# Mutations in a minibinder against a bacterial helix-turn-helix transcriptional regulator

The target was a bacterial helix-turn-helix transcriptional regulator.

Target sequence: MAIFQKLASGPIAVNELARQLPVSRPAVSQHLRVLKDAGLVTDMKEGTRRLYQLDPEGVARLRAHFDQMWTKALTAFKDAAEKPTTGEKHGQPSRTRTKRL

Starting minibinder sequence: SDEVRYLARILRSIVALMDPGPHPRVIALFRRALDRPRSERQVVLIYPALEYYENGDPDTAERILRAVLADIEAEEAAENQ

In silico complex, binder last:
Amino acid sequence: MAIFQKLASGPIAVNELARQLPVSRPAVSQHLRVLKDAGLVTDMKEGTRRLYQLDPEGVARLRAHFDQMWTKALTAFKDAAEKPTTGEKHGQPSRTRTKRL
Amino acid sequence: SDEVRYLARILRSIVALMDPGPHPRVIALFRRALDRPRSERQVVLIYPALEYYENGDPDTAERILRAVLADIEAEEAAENQ
């Protein structure tokens, strides 16, 4: 399945991850550094090896960042295309009673 | 911009560490979409494609990626005019 599922299940060494992927071990290490610098993974030293695991809060922050970019793009489109309506653009309107026509 | 390039580097590294396993064609499309600097709209669309893929919907991810690649090809064609 996806790499995030594997990393989320626990720490994994660079050698083990590289064995499963069609990239060289140095390339795996380089990519893991990019993800570590972005806060998506953490590493720990265990004896002579370094283990990496997913940082769920880092992943959530990345997701929130992309959601913000998408929301800005969608909002700019709505502002250009729609006559603004106050109070009802955010998802389902609250009803004073029950169902709608 | 620098932010868009940074995010694209992150996405490229995520995809590079993904097992192509049952969907090598979709992984190849991700790699093509990220192999060079891309516009903000292209990078922003690759992220939801990745979410669909990780949620077990590689077909929707593929459809989004093919739309991104078509946009890239149209952009490159316009630059050559």

All structures and binding effects were computed, and experiments would be needed to confirm them.

(1) The binder mutation p.Ile14Leu was flagged as possibly neutral for predicted affinity. In helix 1, Ile14 had rested against target Phe4, and leucine kept that contact while also reaching Leu35. The site apparently accepted either hydrophobic isomer, and the starting design remained the running best.

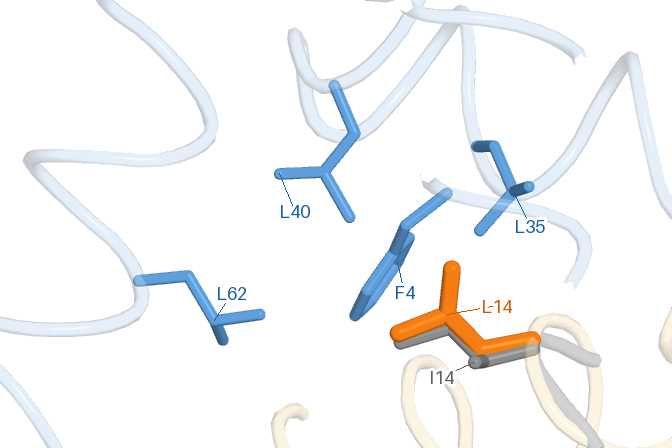
Close-up of p.Ile14Leu, with the old side chain in gray, the new one in orange, and target Phe4, Leu35, Leu40 and Leu62 in blue. In every panel, a dashed line is a polar contact in that particular model; the description keeps to bonds found in a majority of the models.

(2) In the p.Ser13Thr design, predicted binding was far weaker than in the running best. Ser13, in helix 1, had hydrogen-bonded to target His31 and fitted against His31, Val34 and Leu35. Threonine's extra methyl group may have crowded this site, but no reliable model of the complex emerged to show it.

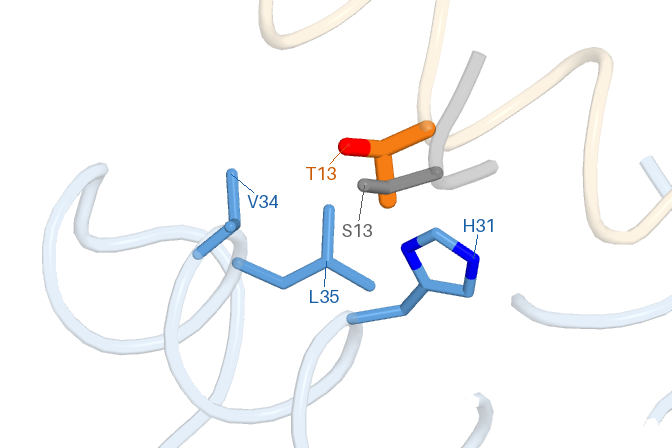
Mutation p.Ser13Thr with target His31, Val34 and Leu35.

(3) With p.Asp19Met, the binder was expected to bind less readily. The loop residue Asp19 had only grazed target Gln20 and Leu21, whereas methionine lay against Pro22. The added contact did not explain the loss, though aspartate may have suited the loop's shape better.

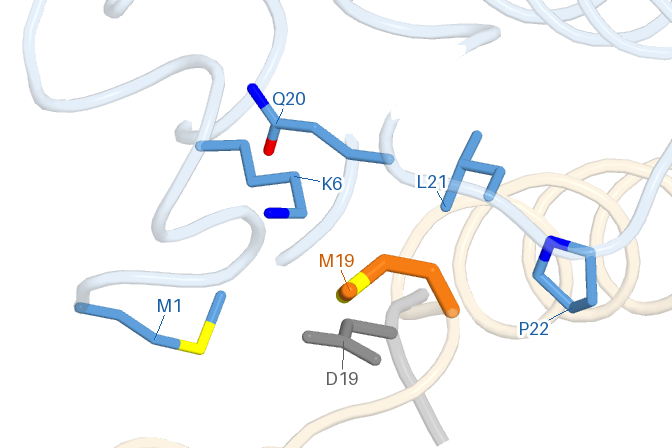
Mutation p.Asp19Met with target Gln20, Leu21 and Pro22.

(4) In the calculations, p.Val43Leu appeared to boost binding. Both side chains met target Phe66 from helix 3, but binder Tyr47 now also reached target Ile3 and Leu62. The longer leucine may have seated the helix better on this hydrophobic surface. This design became the running best.

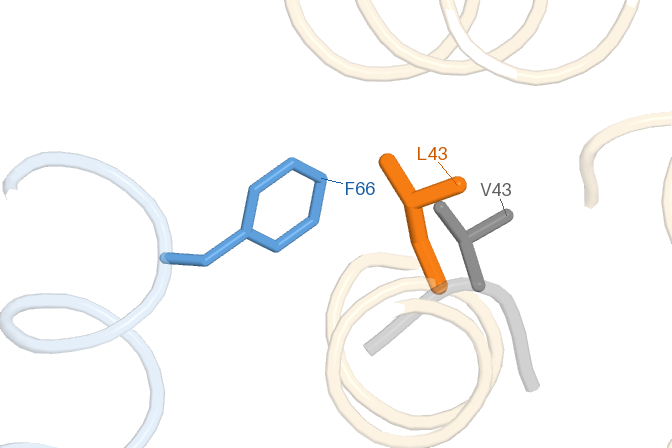
Mutation p.Val43Leu with target Phe66.

(5) The helix 3 pair p.Leu45Met and p.Tyr47Lys was flagged for a large predicted affinity loss. Methionine preserved the contact with target Trp70. Lysine kept target Phe66 and formed a salt bridge with Asp67, but gave up tyrosine's contacts with Ile3, Leu62 and Arg63. Binder Glu51 also lost its salt bridge to target Arg63. Removal of the broad aromatic ring was a plausible cause, although neither mutation was tested alone.

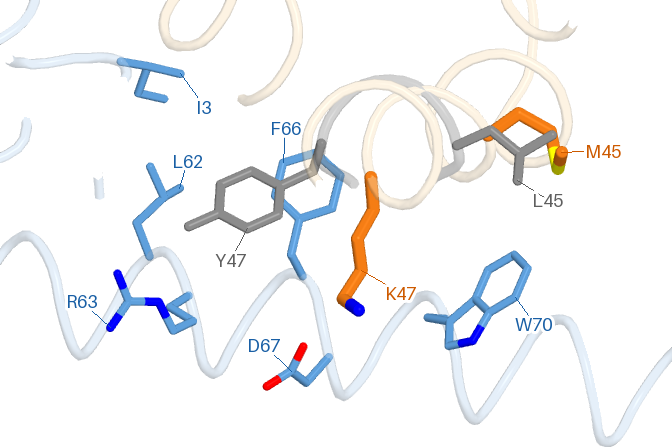
Mutations p.Leu45Met and p.Tyr47Lys with target Ile3, Leu62, Arg63, Phe66, Asp67 and Trp70.

(6) In the p.Glu51Arg design, modelled binding was much weaker than in the running best. Glu51, in helix 3, had paired with target Arg63, so arginine put like charges together. A new salt bridge to target Asp67 apparently could not compensate. Binder Glu40 also parted from target Met69 and Lys72, and binder Leu43 from Phe66.

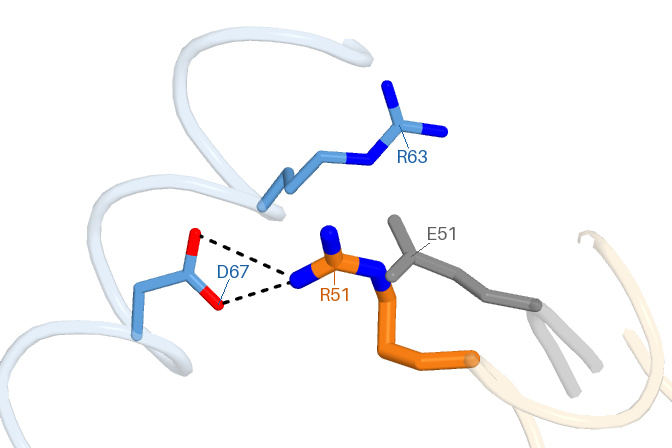
Mutation p.Glu51Arg with target Arg63 and Asp67.

(7) Carrying p.Val44Pro, the binder was predicted to bind far less readily. Val44 had nestled against target Met69 and Trp70, which proline scarcely reached, and binder Glu40 lost target Met69 and Lys72. Proline cannot donate a backbone hydrogen bond and may have distorted helix 3.

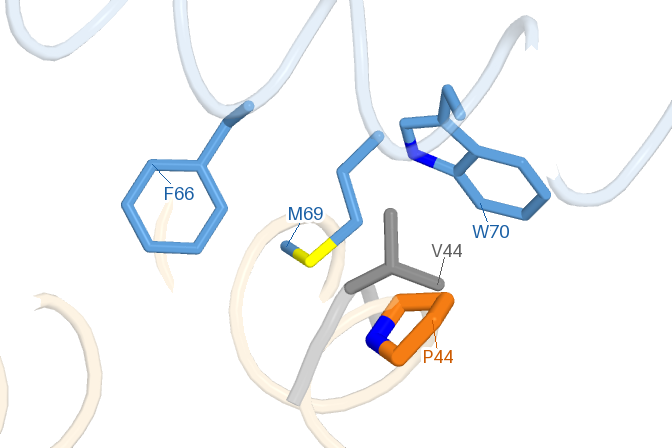
Mutation p.Val44Pro with target Phe66, Met69 and Trp70.

(8) As modelled, p.Tyr47Glu with p.Glu54Lys appeared to compromise binding severely. Of tyrosine's target partners, Glu47 retained only Phe66. Further along helix 3, Glu54 had touched target Ala2 and Ile3 and hydrogen-bonded to the Gln5 backbone, whereas lysine found no lasting partner. Either loss could have contributed.

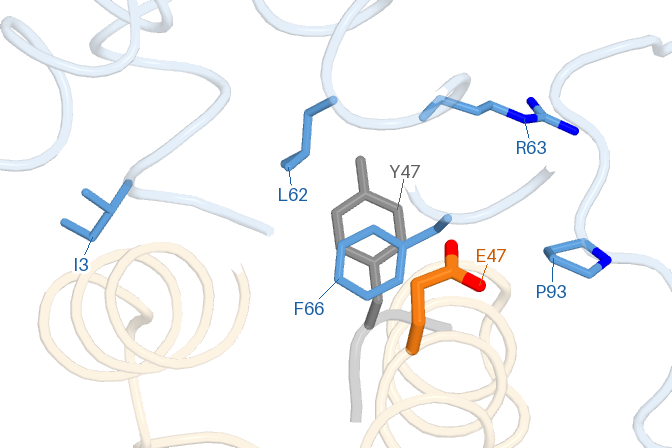
Mutation p.Tyr47Glu with target Ile3, Leu62, Arg63 and Phe66.

(9) The helix 1 pair p.Arg9Thr and p.Leu11Trp was flagged for a steep fall in computed affinity. Position 9 only skimmed target Val34 before and after. Trp11 met target Phe66 as leucine had, but binder Leu7 and Leu43 lost that ring. The bulky indole may have displaced them, though its effect was not isolated.

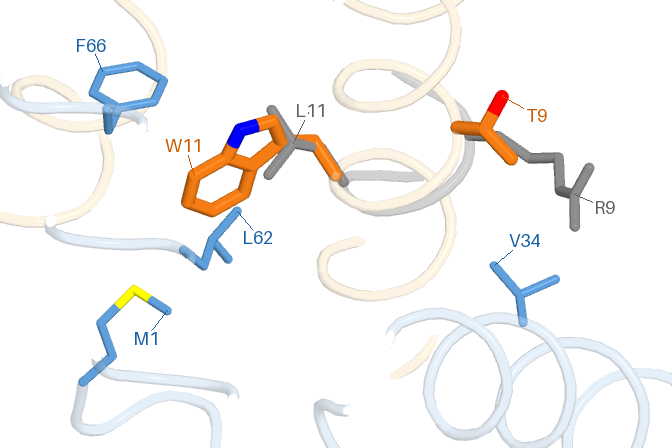
Mutations p.Arg9Thr and p.Leu11Trp with target Met1, Val34, Leu62 and Phe66.

(10) In the design combining p.Ala16Gly and p.Gly21Arg, predicted binding was stronger than in the running best. Gly16, in helix 1, largely gave up alanine's contact with target His31, while Arg21 reached from the loop to target Pro22, which glycine had not engaged. Binder Arg9 gained target Val34, and binder Leu17 lost target Leu21. The new contacts may have outweighed those lost, but neither mutation could be credited alone. Both joined p.Val43Leu in the running best.

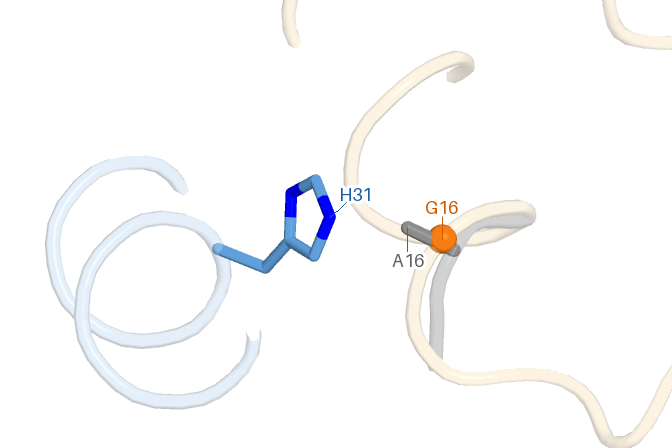
Mutation p.Ala16Gly with target His31.

(11) With p.Leu7Glu, the binder was expected to engage the target less readily. Leu7, in helix 1, had covered target His65, Phe66 and Met69, whereas glutamate held only His65, adding a hydrogen bond. The binder shifted, its Leu11 and Leu43 left target Phe66, and its Glu3 lost a hydrogen bond to His65. A charge seemed poorly suited to this largely nonpolar patch.

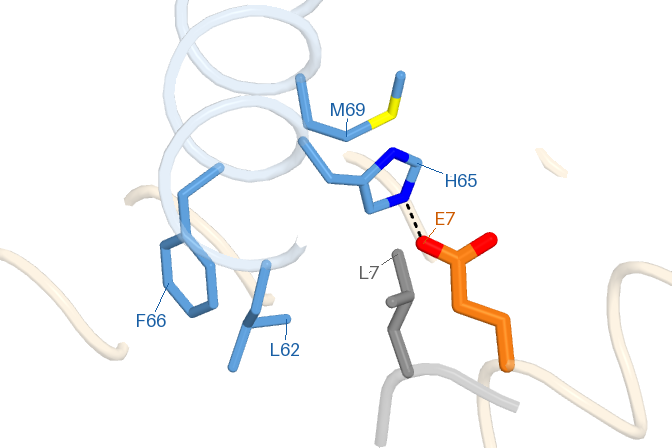
Mutation p.Leu7Glu with target Leu62, His65, Phe66 and Met69.

(12) According to the prediction, p.Glu54Leu appeared to impair binding. Glu54 had lain against target Ala2 and Ile3, but leucine made no persistent contact, and binder Arg9 lost target Val34. Hydrophobicity alone seemed insufficient to hold the target's N-terminal loop.

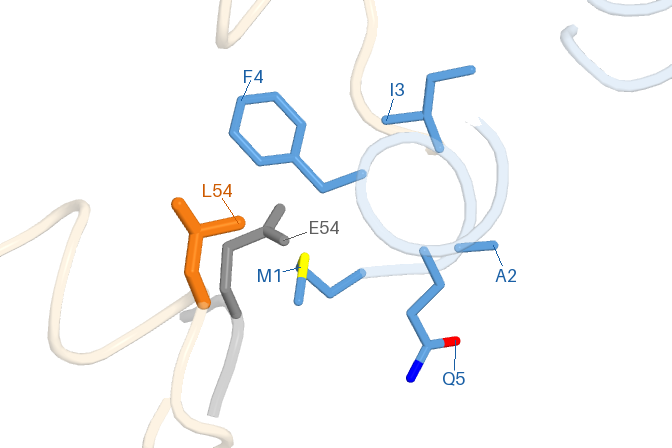
Mutation p.Glu54Leu with target Met1 through Gln5.

(13) The mutation p.Arg21Met was flagged for a predicted affinity loss. Methionine did not maintain arginine's contact with target Pro22, and binder Leu43 lost target Phe66. This suggested that arginine's reach or charged tip mattered in the loop.

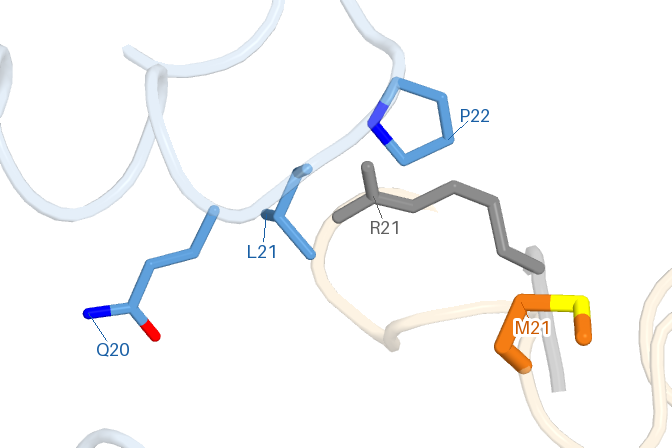
Mutation p.Arg21Met with target Gln20, Leu21 and Pro22.

(14) In the p.Glu54Asp design, computed binding was weaker than in the running best. Aspartate retained target Ala2 and Ile3 and added a hydrogen bond to the Ile3 backbone, but binder Tyr47 lost its contact with Ile3. Because charge was conserved, side-chain length probably mattered.

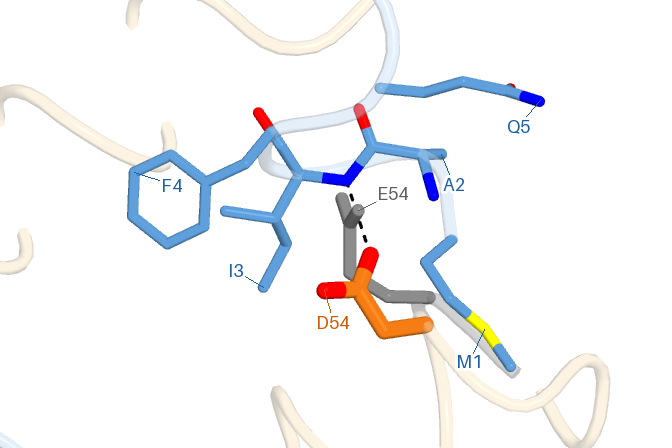
Mutation p.Glu54Asp with target Met1 through Gln5.

(15) Bearing p.Glu54Val, the binder was predicted to bind much less readily. Valine lost glutamate's contacts with target Ala2 and Ile3, as leucine had. The contacts did not explain the larger penalty, which may have reflected the poor fit of a β-branched residue in a helix.

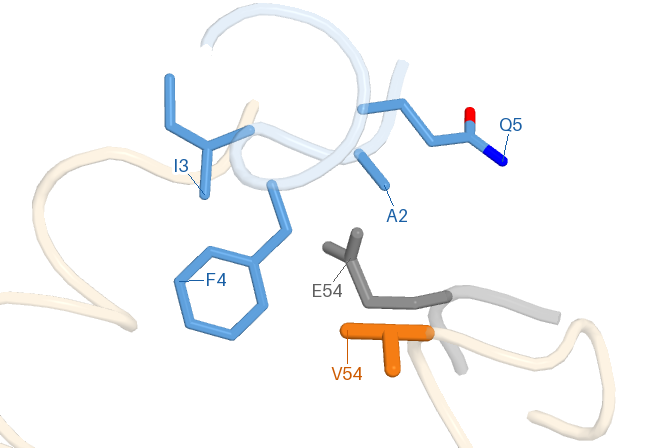
Mutation p.Glu54Val with target Ala2 through Gln5.

(16) In the calculations, p.Tyr6Arg with p.Glu54Leu appeared to weaken binding. Position 6, in helix 1, merely brushed target Ala38 with either side chain, while Leu54 again lost target Ala2 and Ile3. The outcome resembled that of p.Glu54Leu alone, so arginine offered no evident rescue.

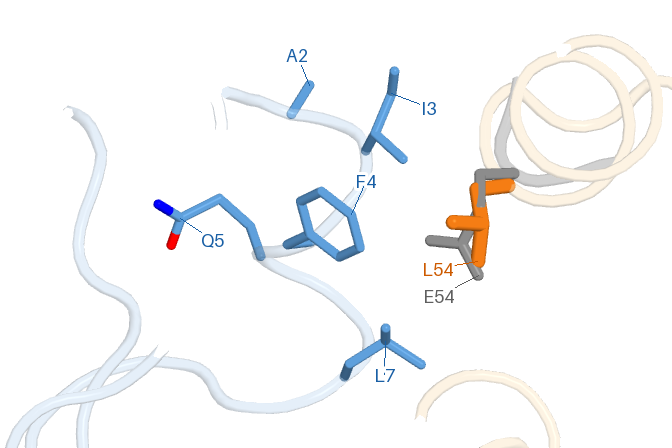
Mutation p.Glu54Leu with target Ala2 through Gln5 and Leu7.

(17) The mutation p.Glu54Arg was flagged for lower predicted affinity. Arginine did not hold target Ala2 or Ile3, binder Tyr47 lost Ile3, and the salt bridge from binder Glu51 to target Arg63 disappeared. A long polar side chain of opposite charge thus seemed no substitute for glutamate.

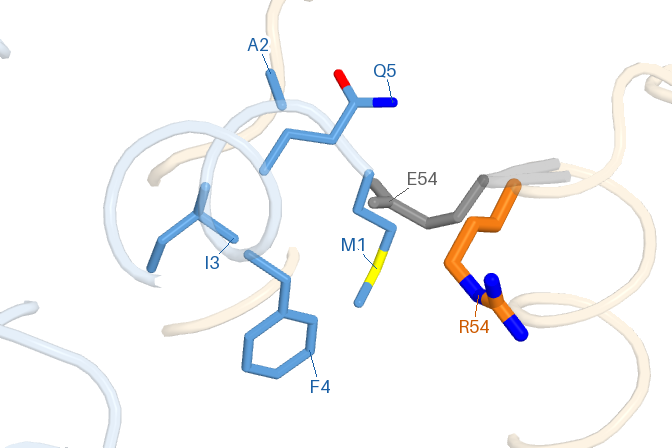
Mutation p.Glu54Arg with target Met1 through Gln5.

(18) In the design combining p.Glu3Lys and p.Ile10Phe, predicted binding was far weaker than in the running best. In helix 1, Glu3 had hydrogen-bonded to target His65, and Ile10 had rested on target Ala38. The mutated binder could not be placed reliably, so a lost hydrogen bond and crowding by phenylalanine both remained conjectures.

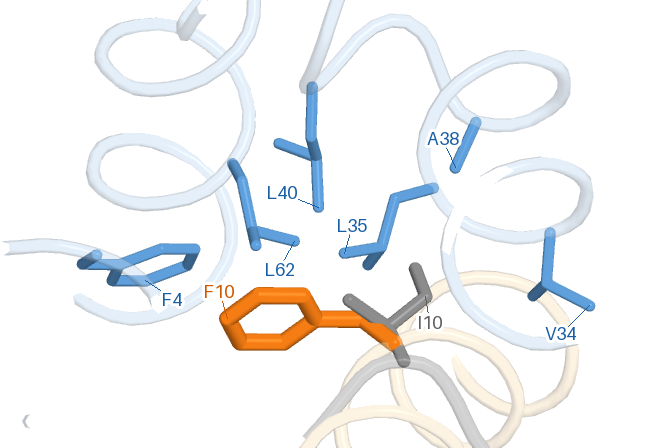
Mutation p.Ile10Phe with target Phe4, Val34, Leu35, Ala38, Leu40 and Leu62.

The best design overall was design 10, carrying p.Ala16Gly, p.Gly21Arg and p.Val43Leu. Its interface was modelled with confidence, and it was predicted to bind better than the starting design.

Final sequence: SDEVRYLARILRSIVGLMDPRPHPRVIALFRRALDRPRSERQLVLIYPALEYYENGDPDTAERILRAVLADIEAEEAAENQ

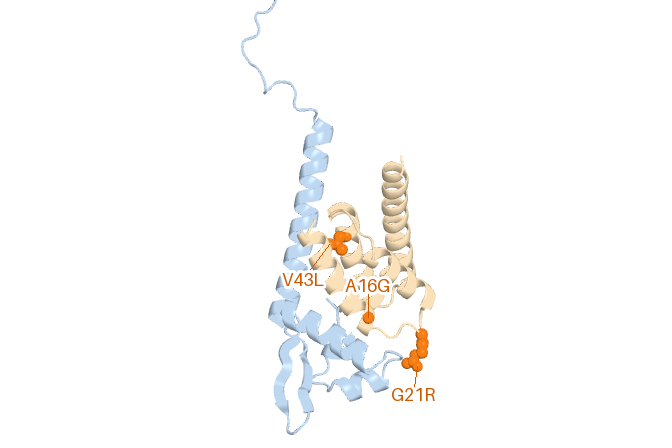
The final complex, with the target in pale blue, the binder in pale orange and the side chains that differ from the start as orange spheres.

Overall, the predictions favored aliphatic side chains around target Phe66, Met69 and Trp70, supplied by binder Leu7, Leu11, Leu43 and Val44, beside an aromatic Tyr47 spanning target Ile3, Leu62, Arg63 and Phe66. Along helix 1, they favored a small hydrogen-bonding Ser13 at target His31, flanked by hydrophobic Ile10, Leu17 and either isoleucine or leucine at position 14. In the loop, they favored Arg21 against target Pro22, introduced together with Gly16. Binder glutamates completed the interface: Glu3 at target His65, Glu40 at Lys72, Glu51 at Arg63, and Glu54 at Ala2 and Ile3.

The predictions disfavored every tested replacement of binder Glu54, as well as glutamate at position 7, threonine at 13, methionine at 19 or 21, proline at 44 and arginine at 51. Charged residues at 47 and large aromatics at 10 or 11 also looked best avoided, although that evidence came only from paired mutations.